Tuning a helical minibinder against a DUF1540 protein

The surface this binder covers is a patch of strands bordered by loops, on a DUF1540 domain-containing protein from Eubacteriales. The strands offer nonpolar and uncharged polar side chains, while the loops add tyrosines and charges of both signs. Every structure and outcome here is computed, and none comes from a measurement.

Target sequence: MPFLSCSAVKCIYNEDNYCRKGDILVEGNQAQEACETCCSSFREDEGGMTAKNSAGEPSGKIQVDCTACNCRYNENEKCQAGQIAIAGSSACQCRQTECSTFSKE

Starting binder, 90 residues: GNLGKSKKEKEAERKEAIFALHELFTEFIKFIASLDFEEKASPEALKVKNELIDLLEIHDEYRKKMDALEVDKMIKEFAILLKKLKELMN

Co-folded model of the target and the binder:
Amino acid sequence: MPFLSCSAVKCIYNEDNYCRKGDILVEGNQAQEACETCCSSFREDEGGMTAKNSAGEPSGKIQVDCTACNCRYNENEKCQAGQIAIAGSSACQCRQTECSTFSKE
Amino acid sequence: GNLGKSKKEKEAERKEAIFALHELFTEFIKFIASLDFEEKASPEALKVKNELIDLLEIHDEYRKKMDALEVDKMIKEFAILLKKLKELMN
Repeated sequence: MPFLSCSAVKCIYNEDNYCRKGDILVEGNQAQEACETCCSSFREDEGGMTAKNSAGEPSGKIQVDCTACNCRYNENEKCQAGQIAIAGSSACQCRQTECSTFSKE
Repeated sequence: GNLGKSKKEKEAERKEAIFALHELFTEFIKFIASLDFEEKASPEALKVKNELIDLLEIHDEYRKKMDALEVDKMIKEFAILLKKLKELMN
């Protein structure tokens, strides 16, 4: 399970650059570059009133499913990298996030 | 002025320190993901990489218990090792 550092601070699951969800999906089945990937699990808190709904204890190690089959770390739609970074500090939508660790084979 | 910091000021300092540490984590993660690293890493560079990974894991384990001063100490150690890794790959 990769270590995750997530910069998408507007995501309801983001806690101090960690993800409280415990698993994520990175999409990018035709991606040739990191900017063509995204964290499809991203959720912005647009209501401003929502309490975080995560159950369980947050961890830096999470399950990462990934459709970016052109990434060297993708094996059977799972990320085999030891560590990944999700970018998108200004993201308000999942498409404005990306997996900065993406590396084309 | 008065000594001591409010609970709010201490938490803000902690969050700023955590953000700065994660900027270093991101720099490290992107560096070791590059093709040049994978093709060129010496045994010494791999040893330093593993030391940096150990620091990541310590922070992950203790992140809720670490105050701003403890995070700042890790930033300094992480930054020194990351600079060394980059020099070894140069």

The binder lays two helices across this surface. Helix 1 runs from target D16 past target A85 to target Y73, and helix 2 covers target F3, Y18 and Q83. In each trial, a script makes one or more replacements in the current lead, the best design so far.

Trial 1. The predicted effect of K30R on binding is neutral. On helix 1, lysine and arginine both rest against target S100, so either long, positive side chain seems to serve. The starting design remains the current lead.

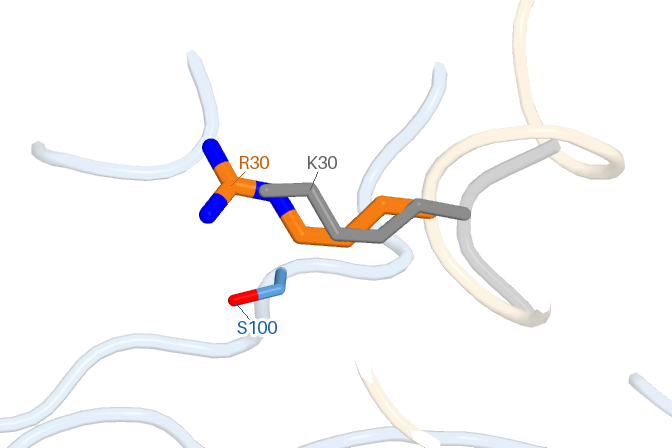
K30R beside target S100, with the old side chain in gray, the new one in orange and the target in blue. In every panel, a dashed line is a polar contact in that particular model; a bond that most other predictions lack is treated as absent in the text.

Trial 2. The H59G variant is expected to lose affinity and is dropped. Binder H59, on helix 2, lies against target Y18 and hydrogen-bonds to it. Glycine has no side chain for either job and tends to loosen helices. Both effects may matter, but the variant cannot be placed reliably on the target.

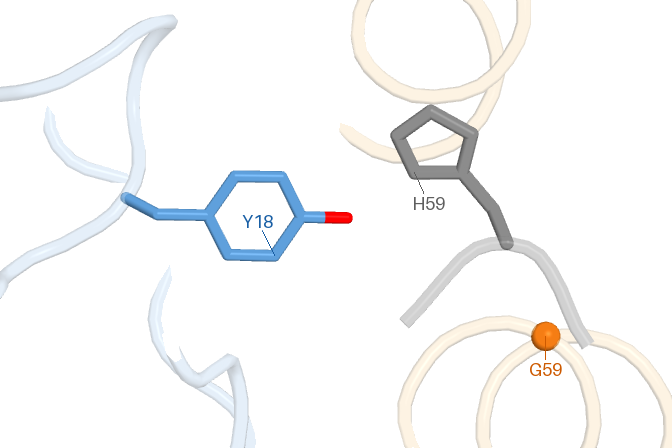
H59G beside target Y18.

Trial 3. The modelled affinity of L56M comes out ahead of the current lead's. Leucine at this helix 2 position touches target F3, and methionine keeps that contact while also reaching target Q83. Its longer, flexible chain probably fills the space better. Binder H22 also gains a hydrogen bond to target Y18, and L56M is carried forward.

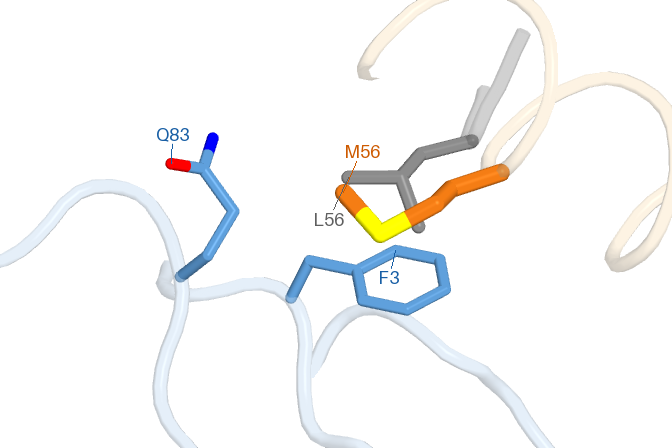
L56M with target F3 and Q83.

Trial 4. Calculations indicate that E38D/M56E/D60T disfavors complex formation. In the binder's loop, D38 preserves a salt bridge to target R72. On helix 2, E56 loses target Q83 and puts a charge against the nonpolar ring of target F3, while T60 holds target Y18 but loses target F3 and a hydrogen bond to the backbone of target G60. Either helix change could be costly, and the set is dropped.

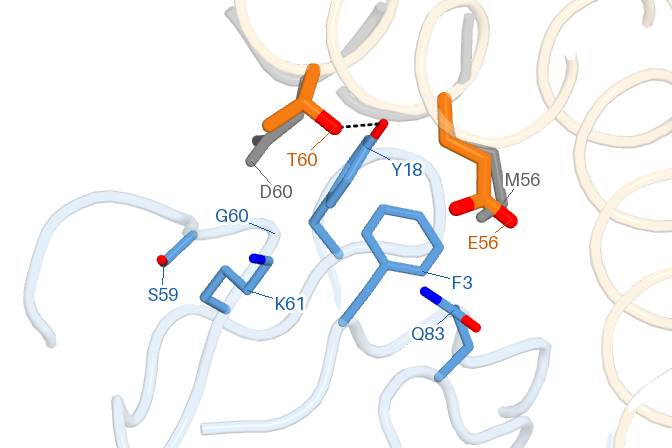
D60T and M56E among target residues including F3, Y18, G60 and Q83.

Trial 5. Following H22Y, predicted binding is sharply reduced, so histidine stays. Binder H22, on helix 1, hydrogen-bonds to target S5 and Y18 and nestles against target N17. Tyrosine may be too large for this polar niche, though the variant gives no trustworthy bound structure to inspect.

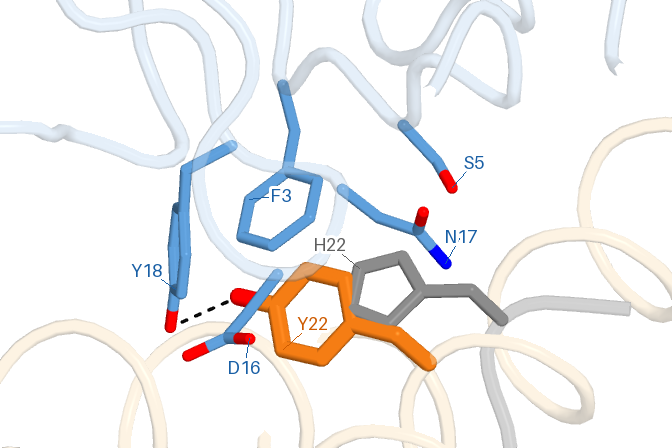
H22Y with nearby target residues, including S5, N17 and Y18.

Trial 6. The computed effect of I29V/I53T/K64N is strongly unfavorable. In the current lead, I29 on helix 1 covers target Q83, I84 and A85. On helix 2, I53 touches target Q83 and K64 pairs with target E57. Shortening all three plausibly costs packing and a salt bridge, but the variant's placement is uncertain and no single cause stands out. None is kept.

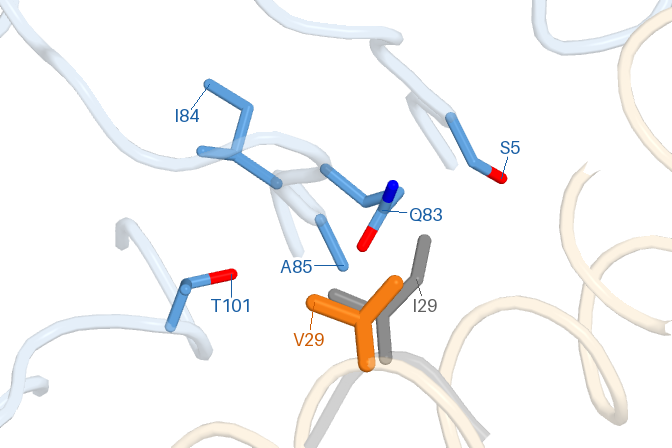
I29V with target S5, Q83, I84, A85 and T101.

Trial 7. The L35T/K49Y/Y62N variant is predicted to gain affinity and becomes the current lead. Binder loop position 35 trades packing against target R72 for a backbone hydrogen bond, and neighboring D36 gains a salt bridge to that arginine. On helix 2, Y49 leans on target Q83 and hydrogen-bonds to it, where lysine had no lasting partner. Position 62 has none before or after. These gains apparently outweigh lost contacts at binder A33 and I53, though the credit belongs to the set.

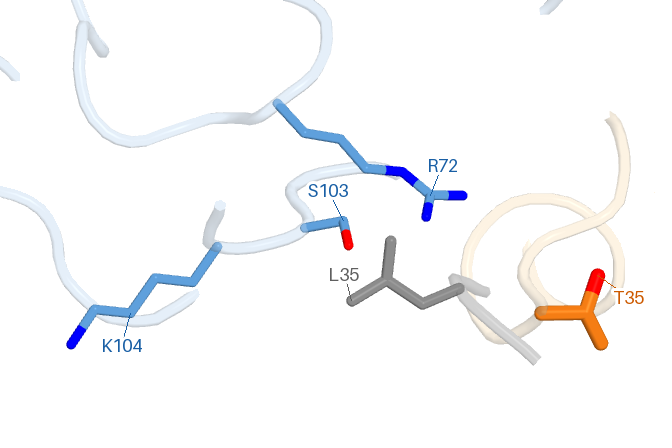
L35T with target R72, S103 and K104.

Trial 8. In predicted affinity, H22F/T35L/H59Q falls far behind the current lead and is discarded. It removes both histidines that hydrogen-bond to target Y18 and reverts the loop position beside target R72. Phenylalanine's ring cannot supply histidine's hydrogen bonds, a plausible cost, but the replacements come together and the new contacts cannot be modelled with confidence.

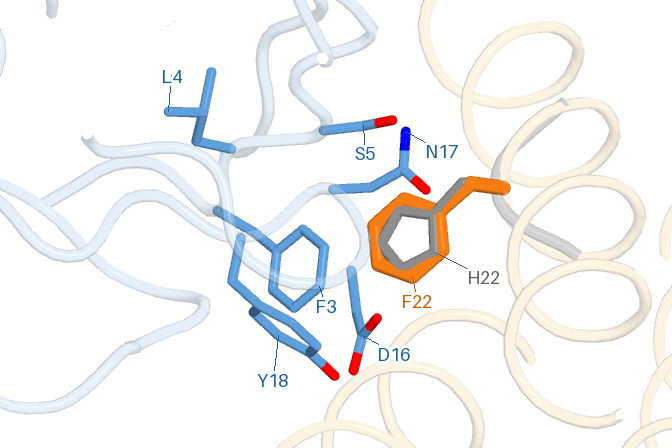
H22F among target residues including S5, N17 and Y18.

Trial 9. Calculations suggest that I32Q strongly disfavors binding, so it is not kept. Both side chains at this helix 1 position only graze target Y73 and Q83, which explains little. However, binder T35 loses its hydrogen bond to target R72, and binder Y49 its packing against target Q83. Isoleucine may help hold those residues in place.

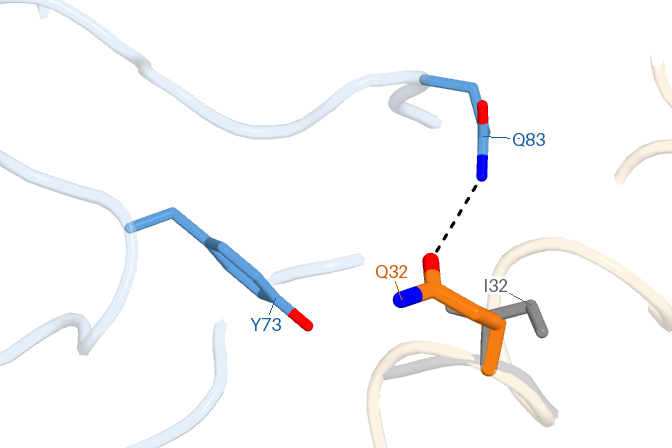
I32Q with target Y73 and Q83.

Trial 10. With R14Y, modelled binding is reduced. Arginine on helix 1 forms a salt bridge with target D16, which tyrosine hardly reaches. Losing the charge pair is the likely cost, along with lost links from binder F19 to target V9 and from binder H22 to target Y18. Arginine stays.

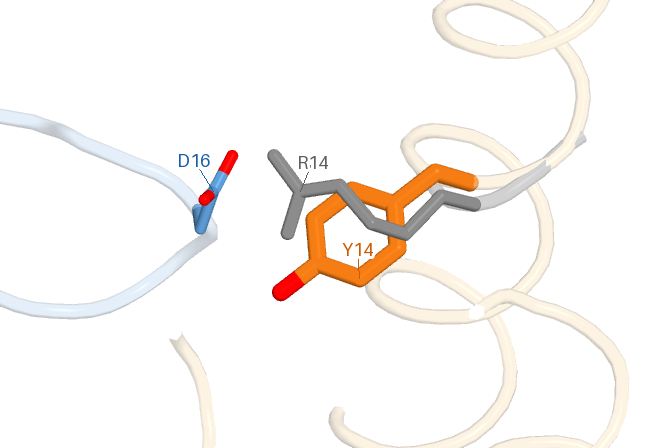
R14Y beside target D16.

Trial 11. The predicted effect of T26D/Y49W/I53F is highly unfavorable. On helix 1, D26 exchanges packing against target A85 for a hydrogen bond to target S5. On helix 2, W49 still hydrogen-bonds to target Q83 but no longer lies against it, and F53 meets target F3. The new contacts may not repay the lost packing or the cost of partly burying a charge. All three replacements are dropped, their separate effects unknown.

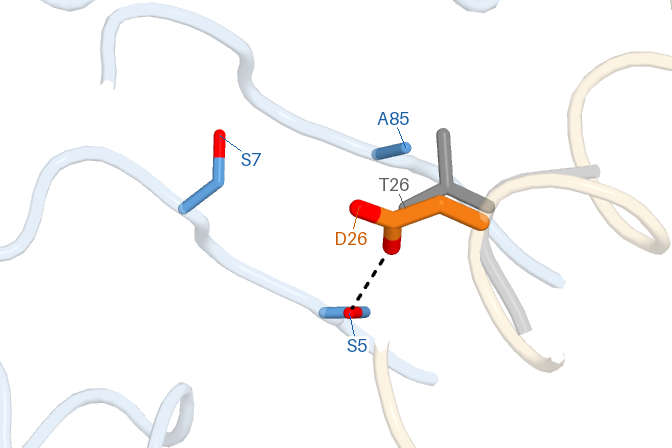
T26D with target S5, S7 and A85.

Trial 12. The R63H variant is expected to gain a great deal of affinity and becomes the current lead. Histidine gives up arginine's salt bridge to target E15 but retains contact with target Y18 and P58, adding packing and a hydrogen bond to target D16. A compact polar ring on helix 2 seems to fit these loops better. Binder F19 also picks up target S89, and binder K64 reaches target P58.

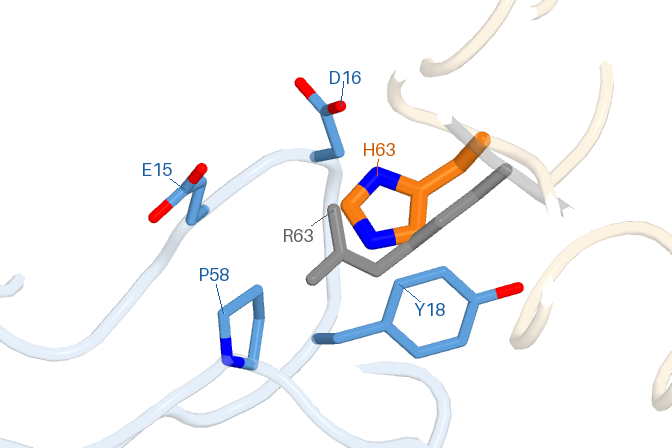
R63H with target E15, D16, Y18 and P58.

Trial 13. The computed affinity of K64R comes out about even with the current lead's, so lysine stays. Both residues on helix 2 form salt bridges to target E15 and E57 and touch target P58, suggesting that either positive group suits this acidic spot.

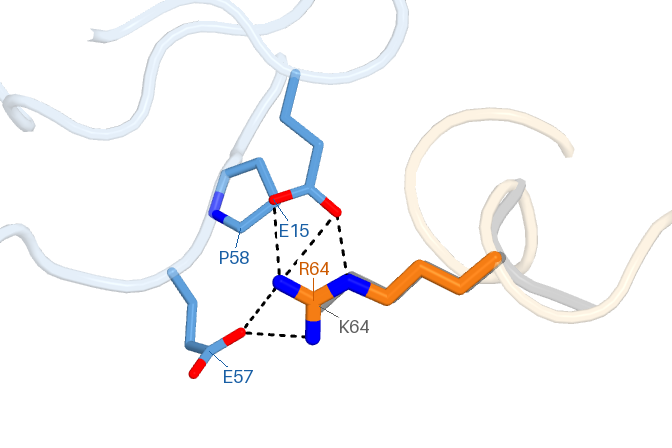
K64R with target E15, E57 and P58.

Trial 14. According to the calculations, F19I/K30A/A33G strongly disfavors the complex. All three helix 1 side chains shrink: I19 loses target V9 and S89, A30 loses target S100, and G33 only skims target Y73. The salt bridge from binder D36 to target R72 also disappears. Thinner packing is a likely cause, and the set is discarded.

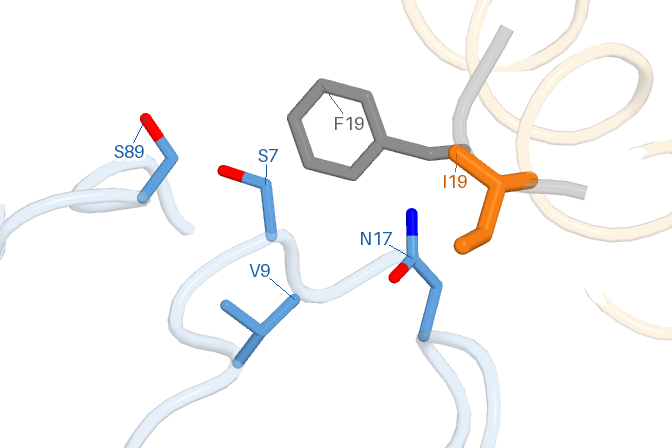
F19I with target S7, V9, N17 and S89.

Trial 15. Following F19H, predicted binding drops steeply, this time with position 19 changed alone. Phenylalanine lies against target V9 and S89, whereas histidine, like isoleucine before it, merely brushes target N17. Contacts gained elsewhere do not compensate. The site appears to need a ring that is both large and nonpolar, and phenylalanine stays.

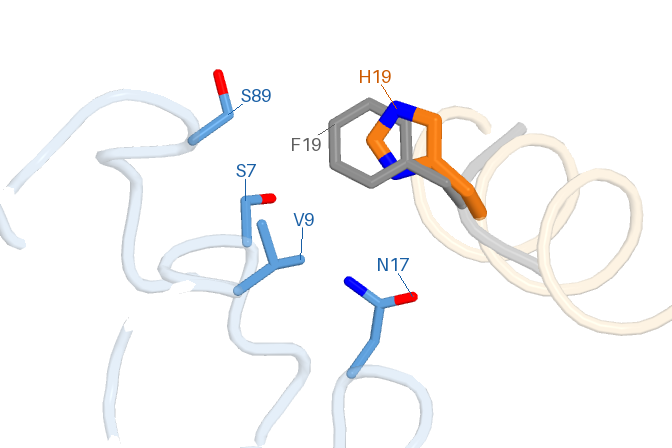
F19H with target S7, V9, N17 and S89.

Trial 16. The modelled effect of F25H is strongly unfavorable, and it is dropped. In the current lead, this helix 1 phenylalanine makes only glancing contact with target F3, S5 and Y18, and histidine still grazes the last two. The contacts do not explain so large a loss. Perhaps the nonpolar ring supports the binder's own fold.

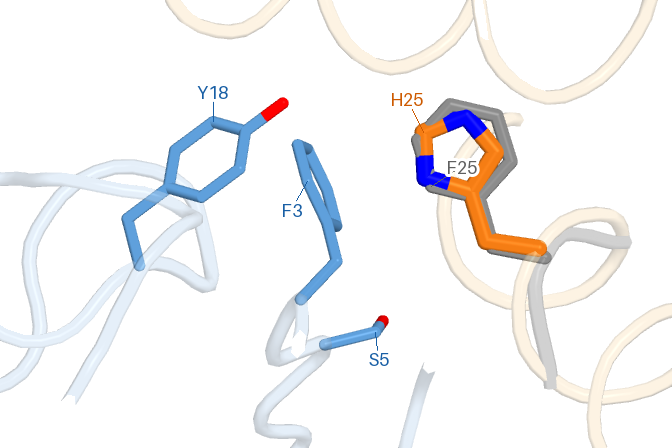
F25H with target F3, S5 and Y18.

Trial 17. The binder's E57D variant is predicted to keep about the same affinity. Glutamate on helix 2 scarcely meets target F3 and K61, while aspartate forms a salt bridge with that lysine. Competition from water may leave the pair worth little, and the current lead is unchanged.

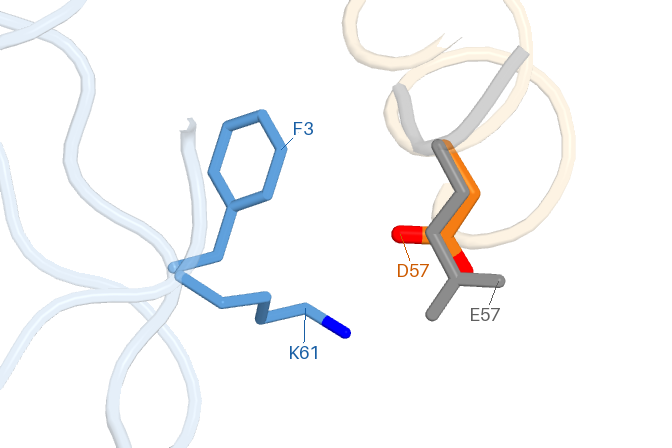
Binder E57D with target F3 and K61.

The best design overall comes from trial 12. It carries L35T/K49Y/L56M/Y62N/R63H and is predicted to bind far better than the starting design.

Final binder: GNLGKSKKEKEAERKEAIFALHELFTEFIKFIASTDFEEKASPEALKVYNELIDLMEIHDENHKKMDALEVDKMIKEFAILLKKLKELMN

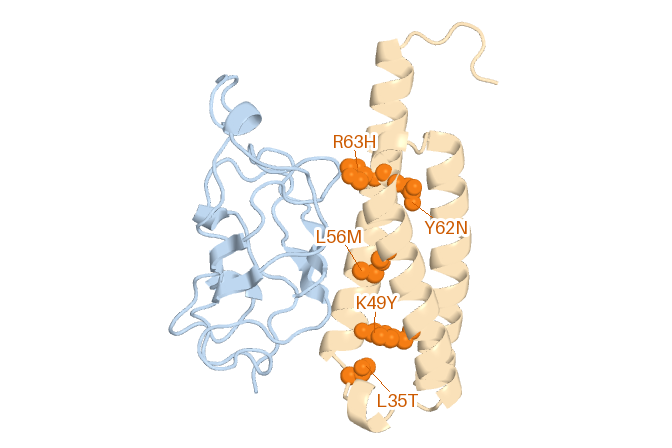
The final complex, with the target in pale blue, the binder in pale orange and side chains that differ from the start as orange spheres.

Around target S5, D16 and Y18, the predictions favor compact rings that can hydrogen-bond, with histidines at binder positions 22, 59 and 63. Elsewhere they favor nonpolar packing, with phenylalanine at 19 against target V9 and methionine at 56 against target F3. Binder F25 and I32 are worth keeping despite their light contacts. Binder T26, I29 and Y49 cover the target strand from Q83 to A85, though the evidence for them comes only from combined replacements.

At the charged loops, the predictions favor arginine at binder position 14 for target D16 and accept lysine or arginine at 64 for target E15 and E57, while binder T35 and D36 hold target R72. They argue against larger rings at 22, glycine at 59, and polar replacements at 19, 25 or 32. An extra salt bridge alone promises little: the favored designs tend to place their polar bonds where the side chains also fit closely.